# Side-chain swaps in a minibinder for YopX

The target was the YopX protein.

Target sequence: MNDTSFRAWHIEREWMYEVTSINFKTETLTIEYDEMSERAPMKDVTLLPFTGLTDKAGRRIYVGDIVECVFEPWETAYTSRVHISNGSVMFGPFLAKRVFDNNQFVDVIGNAFEHPERLNKNKDDEVDACQKS

Starting binder sequence: DKYREDYIKVIDRIIPIVKEILKEEGKSYNFSEKKWRIIARLVLNLLQEYFEGITIEDLAGLSDEELKELIREVIKEYSELFEDFIKDLQ

Predicted starting complex, target first:
Amino acid sequence: MNDTSFRAWHIEREWMYEVTSINFKTETLTIEYDEMSERAPMKDVTLLPFTGLTDKAGRRIYVGDIVECVFEPWETAYTSRVHISNGSVMFGPFLAKRVFDNNQFVDVIGNAFEHPERLNKNKDDEVDACQKS
Amino acid sequence: DKYREDYIKVIDRIIPIVKEILKEEGKSYNFSEKKWRIIARLVLNLLQEYFEGITIEDLAGLSDEELKELIREVIKEYSELFEDFIKDLQ
Repeated sequence: MNDTSFRAWHIEREWMYEVTSINFKTETLTIEYDEMSERAPMKDVTLLPFTGLTDKAGRRIYVGDIVECVFEPWETAYTSRVHISNGSVMFGPFLAKRVFDNNQFVDVIGNAFEHPERLNKNKDDEVDACQKS
Repeated sequence: DKYREDYIKVIDRIIPIVKEILKEEGKSYNFSEKKWRIIARLVLNLLQEYFEGITIEDLAGLSDEELKELIREVIKEYSELFEDFIKDLQ
């Protein structure tokens, strides 16, 4: 298992960093952006682990990502945030493992920190312009 | 293919069954067909998790009565998750 990795959202800076090391004894980590690196306290960031899953395009799926699940044959999409509940990776209310079992189209479209507005895509299906007239 | 056919059949059967179960609880929702299909996919997701090893083909082969009993069990087991999702869809 050589592909364990993290991203770190710095809470005060509101910026996403790559993580190159974590020291659990000192509770610090090395965050990197644009070839610059620094040590930071773990309490200053939200750690976002790699889930071990990849989307259709081969993108790594991290906790906090926003994924779009396209449900064939109806081609209806449902957008949700990636999280962990009771040790299981979840795409919103869906168990990710079972989404892959039944879906062939999972796409990472952003993350809840940099792109929180993308979680609103599901609400577009509730409004029909004809219904308002 | 056979998987796609069974999948469509199962989803189409889950929708009215979920409506029946909710009606027994005094609940009725005016969701679009798209939303009902998303709900059915969540129910399928939960069926596969709760009854480990059960396949789409297995579910497609069940009677409506048998399928309803399985769906009732997962809605009960995952009631908080299911109720939260329904609330979010409203």

All structures and outcomes here were computed rather than measured, so they are plausible but untested predictions.

## Round 1: R41F

With R41F, the binder was predicted to grip the target far more avidly. In binder helix 2, R41 had rested against target F71 and hydrogen-bonded to the backbone of E72. Phenylalanine gave up that bond, kept F71, and reached target W74, T76 and F94. Elsewhere, binder R37 gained a hydrogen bond to target T76, while binder R4 lost its salt bridge to target E72.

This largely aromatic patch probably suited an uncharged side chain better than arginine. The variant became the parent, the design on which further swaps were made.

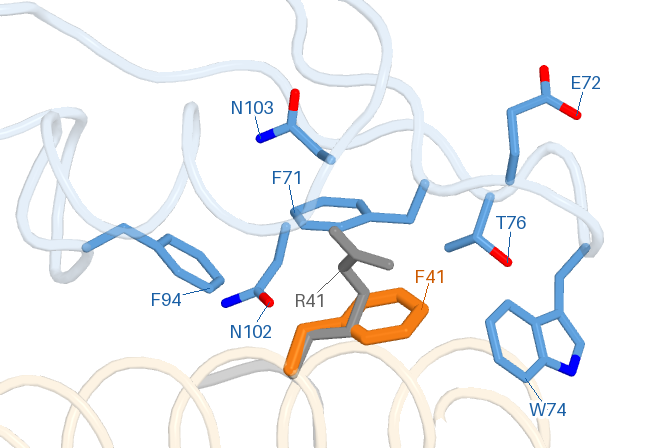
R41F, with the old side chain in gray, the new one in orange, and target residues including F71, E72, W74, T76 and F94 in blue. Only one of the repeated predictions is pictured each time, with dashes for its possible hydrogen bonds; some don't hold up in repeat predictions, and the text doesn't count them.

## Round 2: N45D

The prediction for N45D was greatly impaired binding. In binder helix 2, N45 had lain against target F94, L95 and R98 and hydrogen-bonded to the L95 backbone. Aspartate retained a bond there and added a salt bridge to R98, but stopped packing against L95. Binder E49 also lost its contacts with target L95 and K97. The new charge pair apparently could not make up for a poorer fit around L95, and the parent was kept.

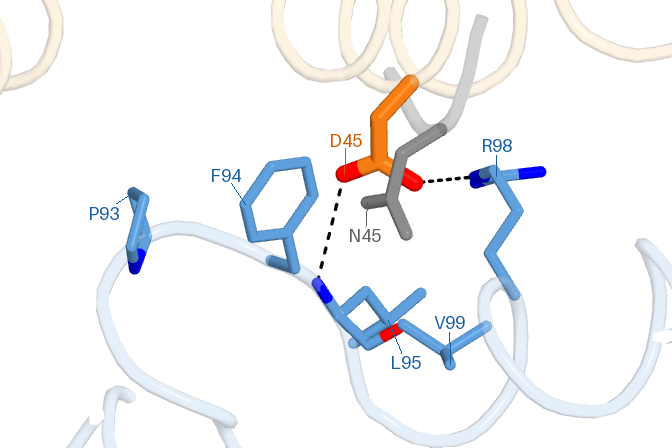
N45D beside target F94, L95 and R98.

## Round 3: R4L

As for R4L, the modelled binder held about as tightly as the parent. In binder helix 1, R4 had only grazed target P73, whereas leucine settled against it. The added nonpolar contact brought no evident benefit, and the swap was not retained.

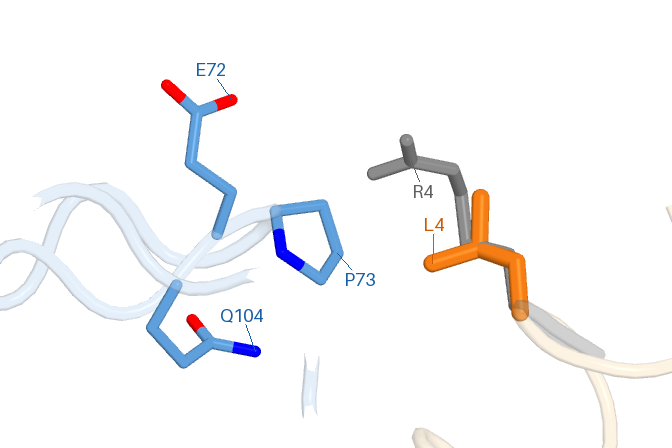
R4L near target E72, P73 and Q104.

## Round 4: R4N

What R4N did to predicted binding was leave it essentially as it was. Asparagine made no lasting contact with the target, so arginine's faint touch on target P73 seemed to have contributed little. The parent kept R4.

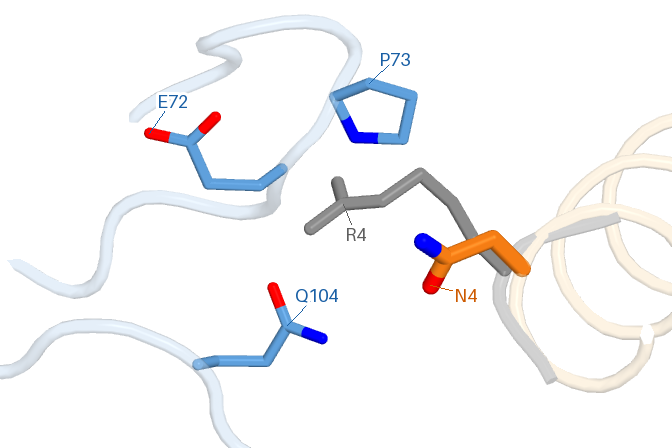
R4N with target E72, P73 and Q104.

## Round 5: E49K

With E49K, the binder was expected to bind much as before. In binder helix 2, E49 had leaned on target L95 and formed salt bridges with K97 and R98. Lysine preserved only the L95 contact. Binder Y7 and Q48 picked up packing against target Q104 and R98, respectively, while binder N45 lost its packing against R98.

Tolerance of a charge reversal suggested that the salt bridges were dispensable, or that the shifted contacts compensated. The parent stayed the same.

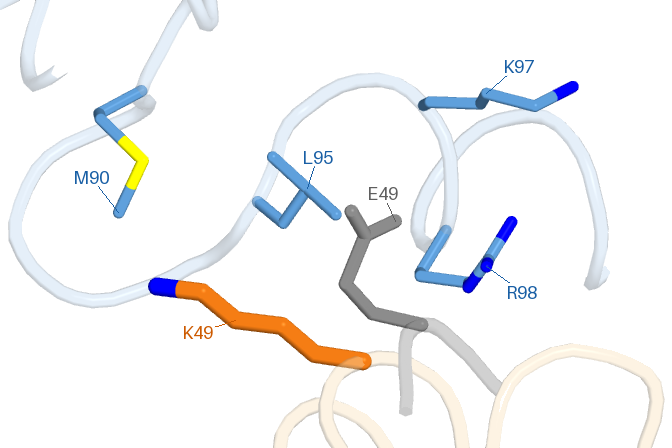
E49K alongside target L95, K97 and R98.

## Round 6: N45Y

For N45Y, the calculation gave severely impaired binding. Tyrosine kept target F94 and R98 and extended to F71, V99 and N102, but lost both the packing and the backbone hydrogen bond at L95. Binder F41 also parted from target T76, and binder E49 from target K97. The bulky ring touched more of the surface, yet probably disrupted a close local fit. The swap was dropped.

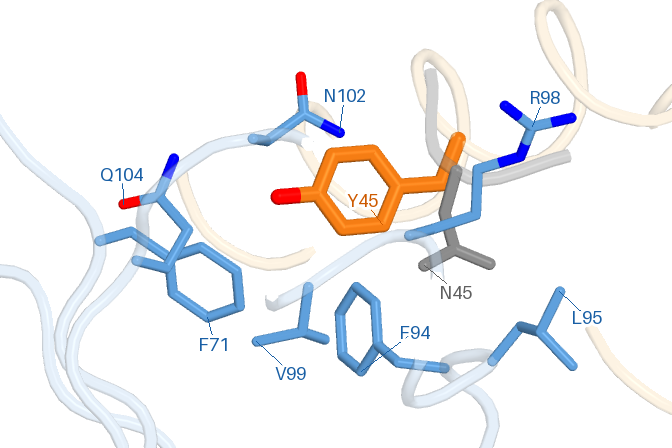
N45Y among target F71, F94, L95, R98, V99 and N102.

## Round 7: L42A

In the case of L42A, the modelled binder held far more loosely. In binder helix 2, leucine had covered target P93 and F94, while alanine reached only F94. Trimming the side chain to a methyl group likely left a gap over this hydrophobic stretch of loop. L42 remained in the parent.

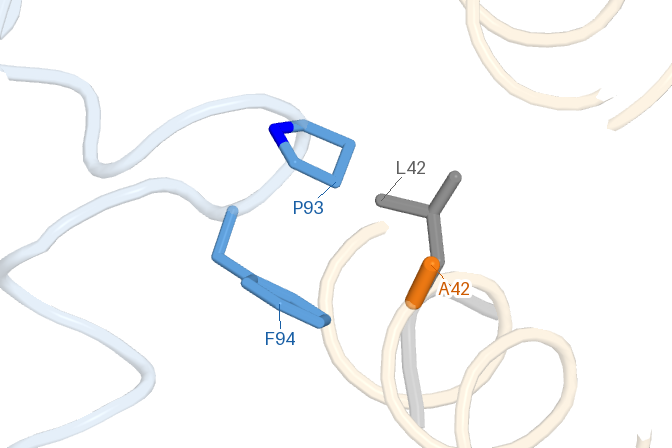
L42A facing target P93 and F94.

## Round 8: N45P

The predicted effect of N45P was to weaken binding sharply. Proline touched only target R98, giving up F94 and L95. Binder F41 also lost target F94, and binder E49 lost target L95 and K97, although binder S32 gained a hydrogen bond to target E126.

Proline lacks asparagine's side-chain amide and tends to distort helices, either of which could have contributed. The parent was unchanged.

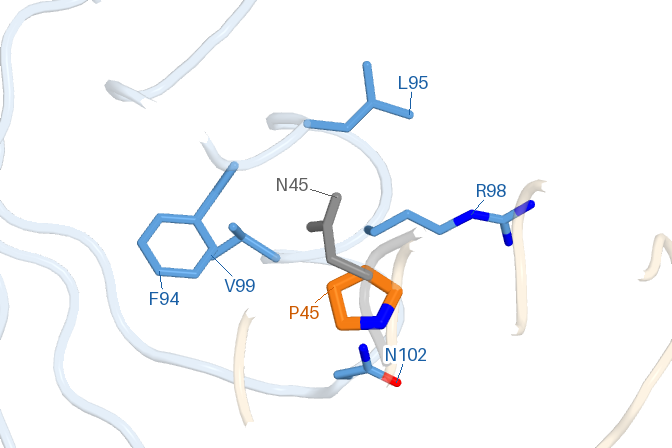
N45P next to target F94, L95 and R98.

## Round 9: I38V

With I38V, computed binding was about as avid as before. In binder helix 2, isoleucine had sat against target T76 and Y78, whereas valine met Y78 and F94. Binder K35 lost a salt bridge to target E126. Either branched hydrophobic residue seemed adequate here, and the parent kept I38.

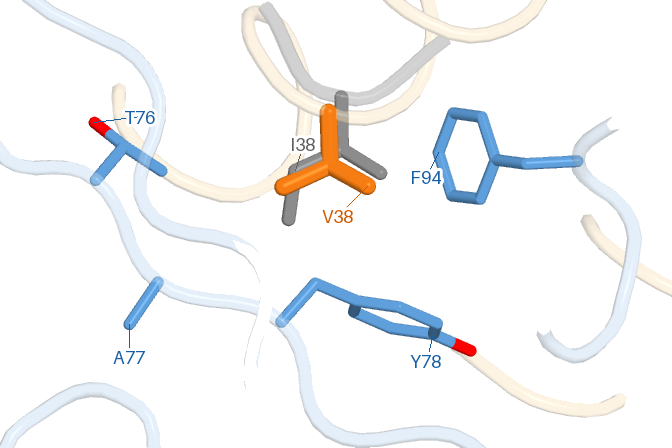
I38V near target T76, Y78 and F94.

## Round 10: F41Q

The model's result for F41Q was essentially unaltered binding. Glutamine maintained the packing against target F71 and F94 but let go of W74 and T76. At target E126, a hydrogen bond from binder S32 appeared and the salt bridge from binder K35 disappeared.

An aromatic ring therefore seemed unnecessary at binder position 41. The gain in round 1 may have come from removing the positive charge or from reaching target F94, since glutamine and phenylalanine each did both. F41 stayed in the parent.

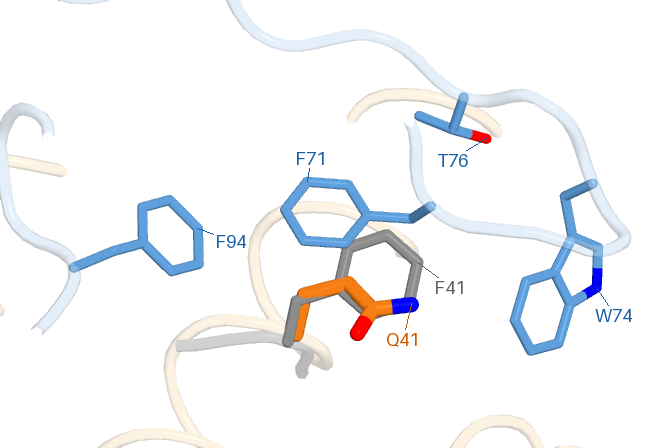
F41Q amid target F71, W74, T76 and F94.

## Round 11: F85L

As for F85L, the binder was predicted to hold the target more tightly. In binder helix 5, leucine lay against target Y78 and P93, just as phenylalanine had. Nearby, binder L81 gained packing against target M90, and binder D88 a hydrogen bond to target Y78. Binder K34 and K35 lost their salt bridges to target D125 and E126, respectively.

The smaller side chain may have let its helix settle more snugly onto the target. This design, carrying R41F and F85L, became the parent.

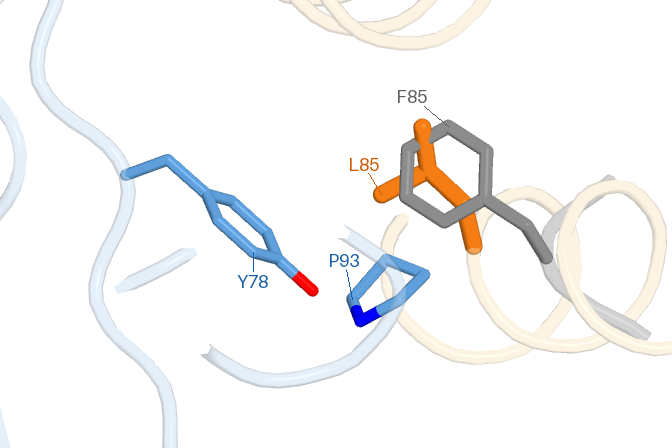
F85L beside target Y78 and P93.

## Round 12: R4K

What R4K did was leave computed binding about where it stood. Lysine conserved the positive charge in binder helix 1, but arginine's glancing touch on target P73 gave way to no persistent contact. As with leucine and asparagine, the position seemed to matter little, and the swap was not kept.

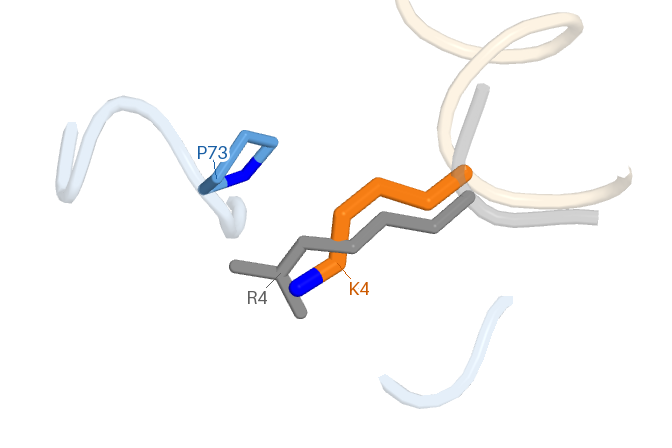
R4K near target P73.

## Round 13: Y3V

With Y3V, the binder was expected to bind much like the parent. In binder helix 1, tyrosine had hydrogen-bonded to target N102, while valine found no stable partner. That bond may have been worth little because water could readily replace it. The parent retained Y3.

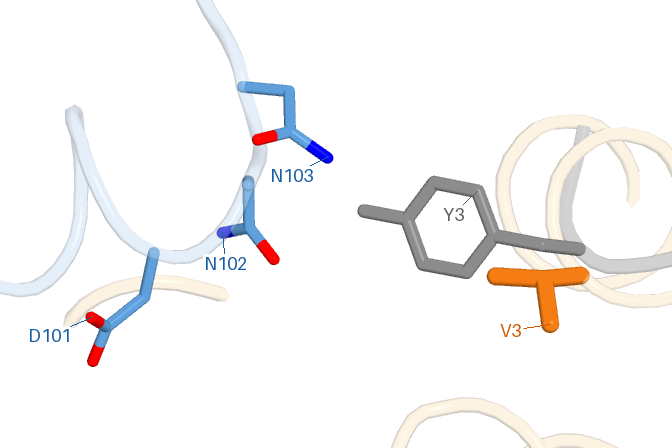
Y3V with target D101, N102 and N103.

## Round 14: E49L

The prediction for E49L was impaired binding. Leucine lost glutamate's salt bridges to target K97 and R98 and only brushed L95 and R98. Lysine had given up the same bridges without penalty in the earlier parent, but had stayed against L95. The cost here may thus have come from losing that packing, or from placing a nonpolar group beside charged residues. The swap was discarded.

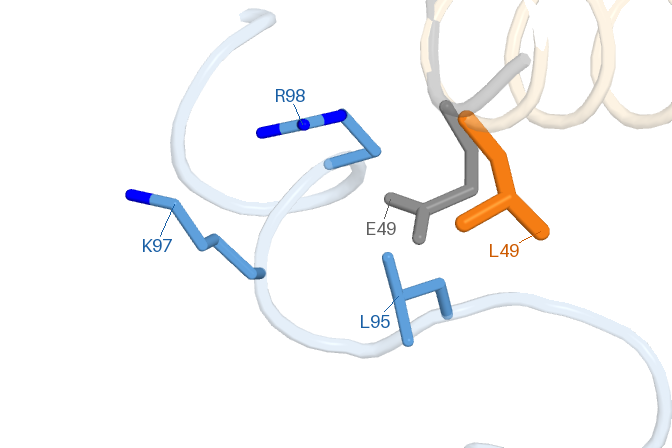
E49L facing target L95, K97 and R98.

## Round 15: D88I

In the case of D88I, the modelled binder held more loosely. In binder helix 5, aspartate had hydrogen-bonded to target Y78 and N122. Isoleucine, whose side chain cannot form such bonds, merely skimmed Y78 and K123. Losing polar partners with little packing in return probably explained the decline, and D88 stayed.

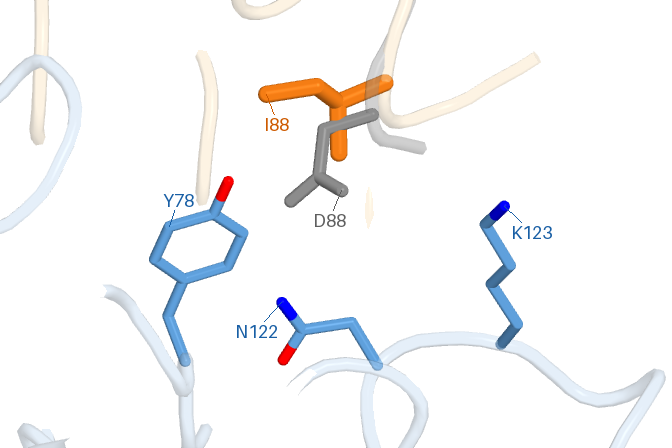
D88I alongside target Y78, N122 and K123.

## Round 16: R37Q

The computed effect of R37Q was to leave binding about the same. In binder helix 2, glutamine reproduced both arginine's packing against target W74 and its hydrogen bond to T76. A long polar side chain seemed sufficient, with or without a charge. The parent kept R37.

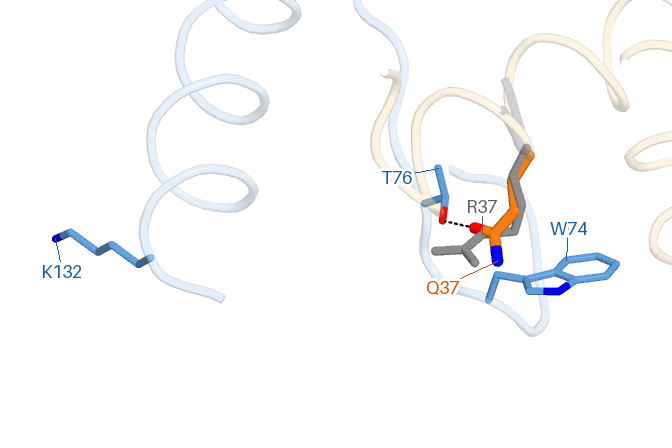
R37Q near target W74, T76 and K132.

## The resulting design

The best design overall carried R41F and F85L. It was predicted to bind far better than the starting binder, and its interface was modelled with confidence.

Final binder sequence: DKYREDYIKVIDRIIPIVKEILKEEGKSYNFSEKKWRIIAFLVLNLLQEYFEGITIEDLAGLSDEELKELIREVIKEYSELFEDLIKDLQ

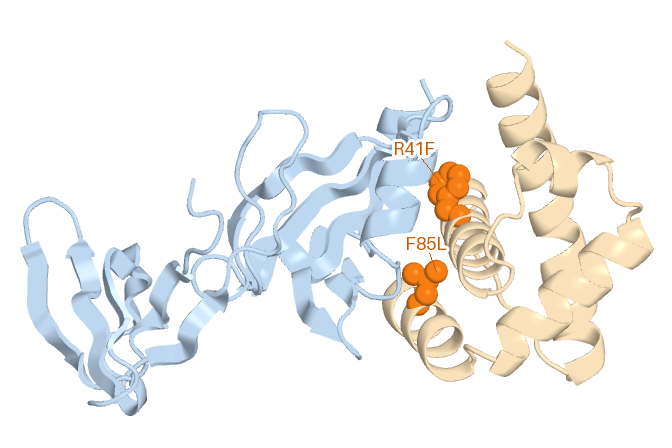
The whole final complex, with the target in pale blue, the binder in pale orange, and the side chains changed by R41F and F85L as orange spheres.

## What YopX wanted from a binder

The predictions favored an interface centered on binder helix 2. Position 41 did best with an uncharged side chain reaching target F71 and F94, and either phenylalanine or glutamine served. Position 42 called for enough hydrophobic bulk, as in leucine, to cover target P93 and F94. Position 45 favored asparagine, which both packed against target L95 and bonded to its backbone. At position 49, a long side chain of either charge that reached L95 was acceptable.

On binder helix 5, the predictions preferred leucine over phenylalanine at position 85, against target Y78 and P93, and a hydrogen-bonding aspartate at position 88. Binder positions 3 and 4 were indifferent to the swaps tried, while 37 and 38 accepted modest changes.

The binder residues to avoid, by these predictions, were arginine at 41, alanine at 42, aspartate, tyrosine or proline at 45, and branched nonpolar side chains at 49 or 88.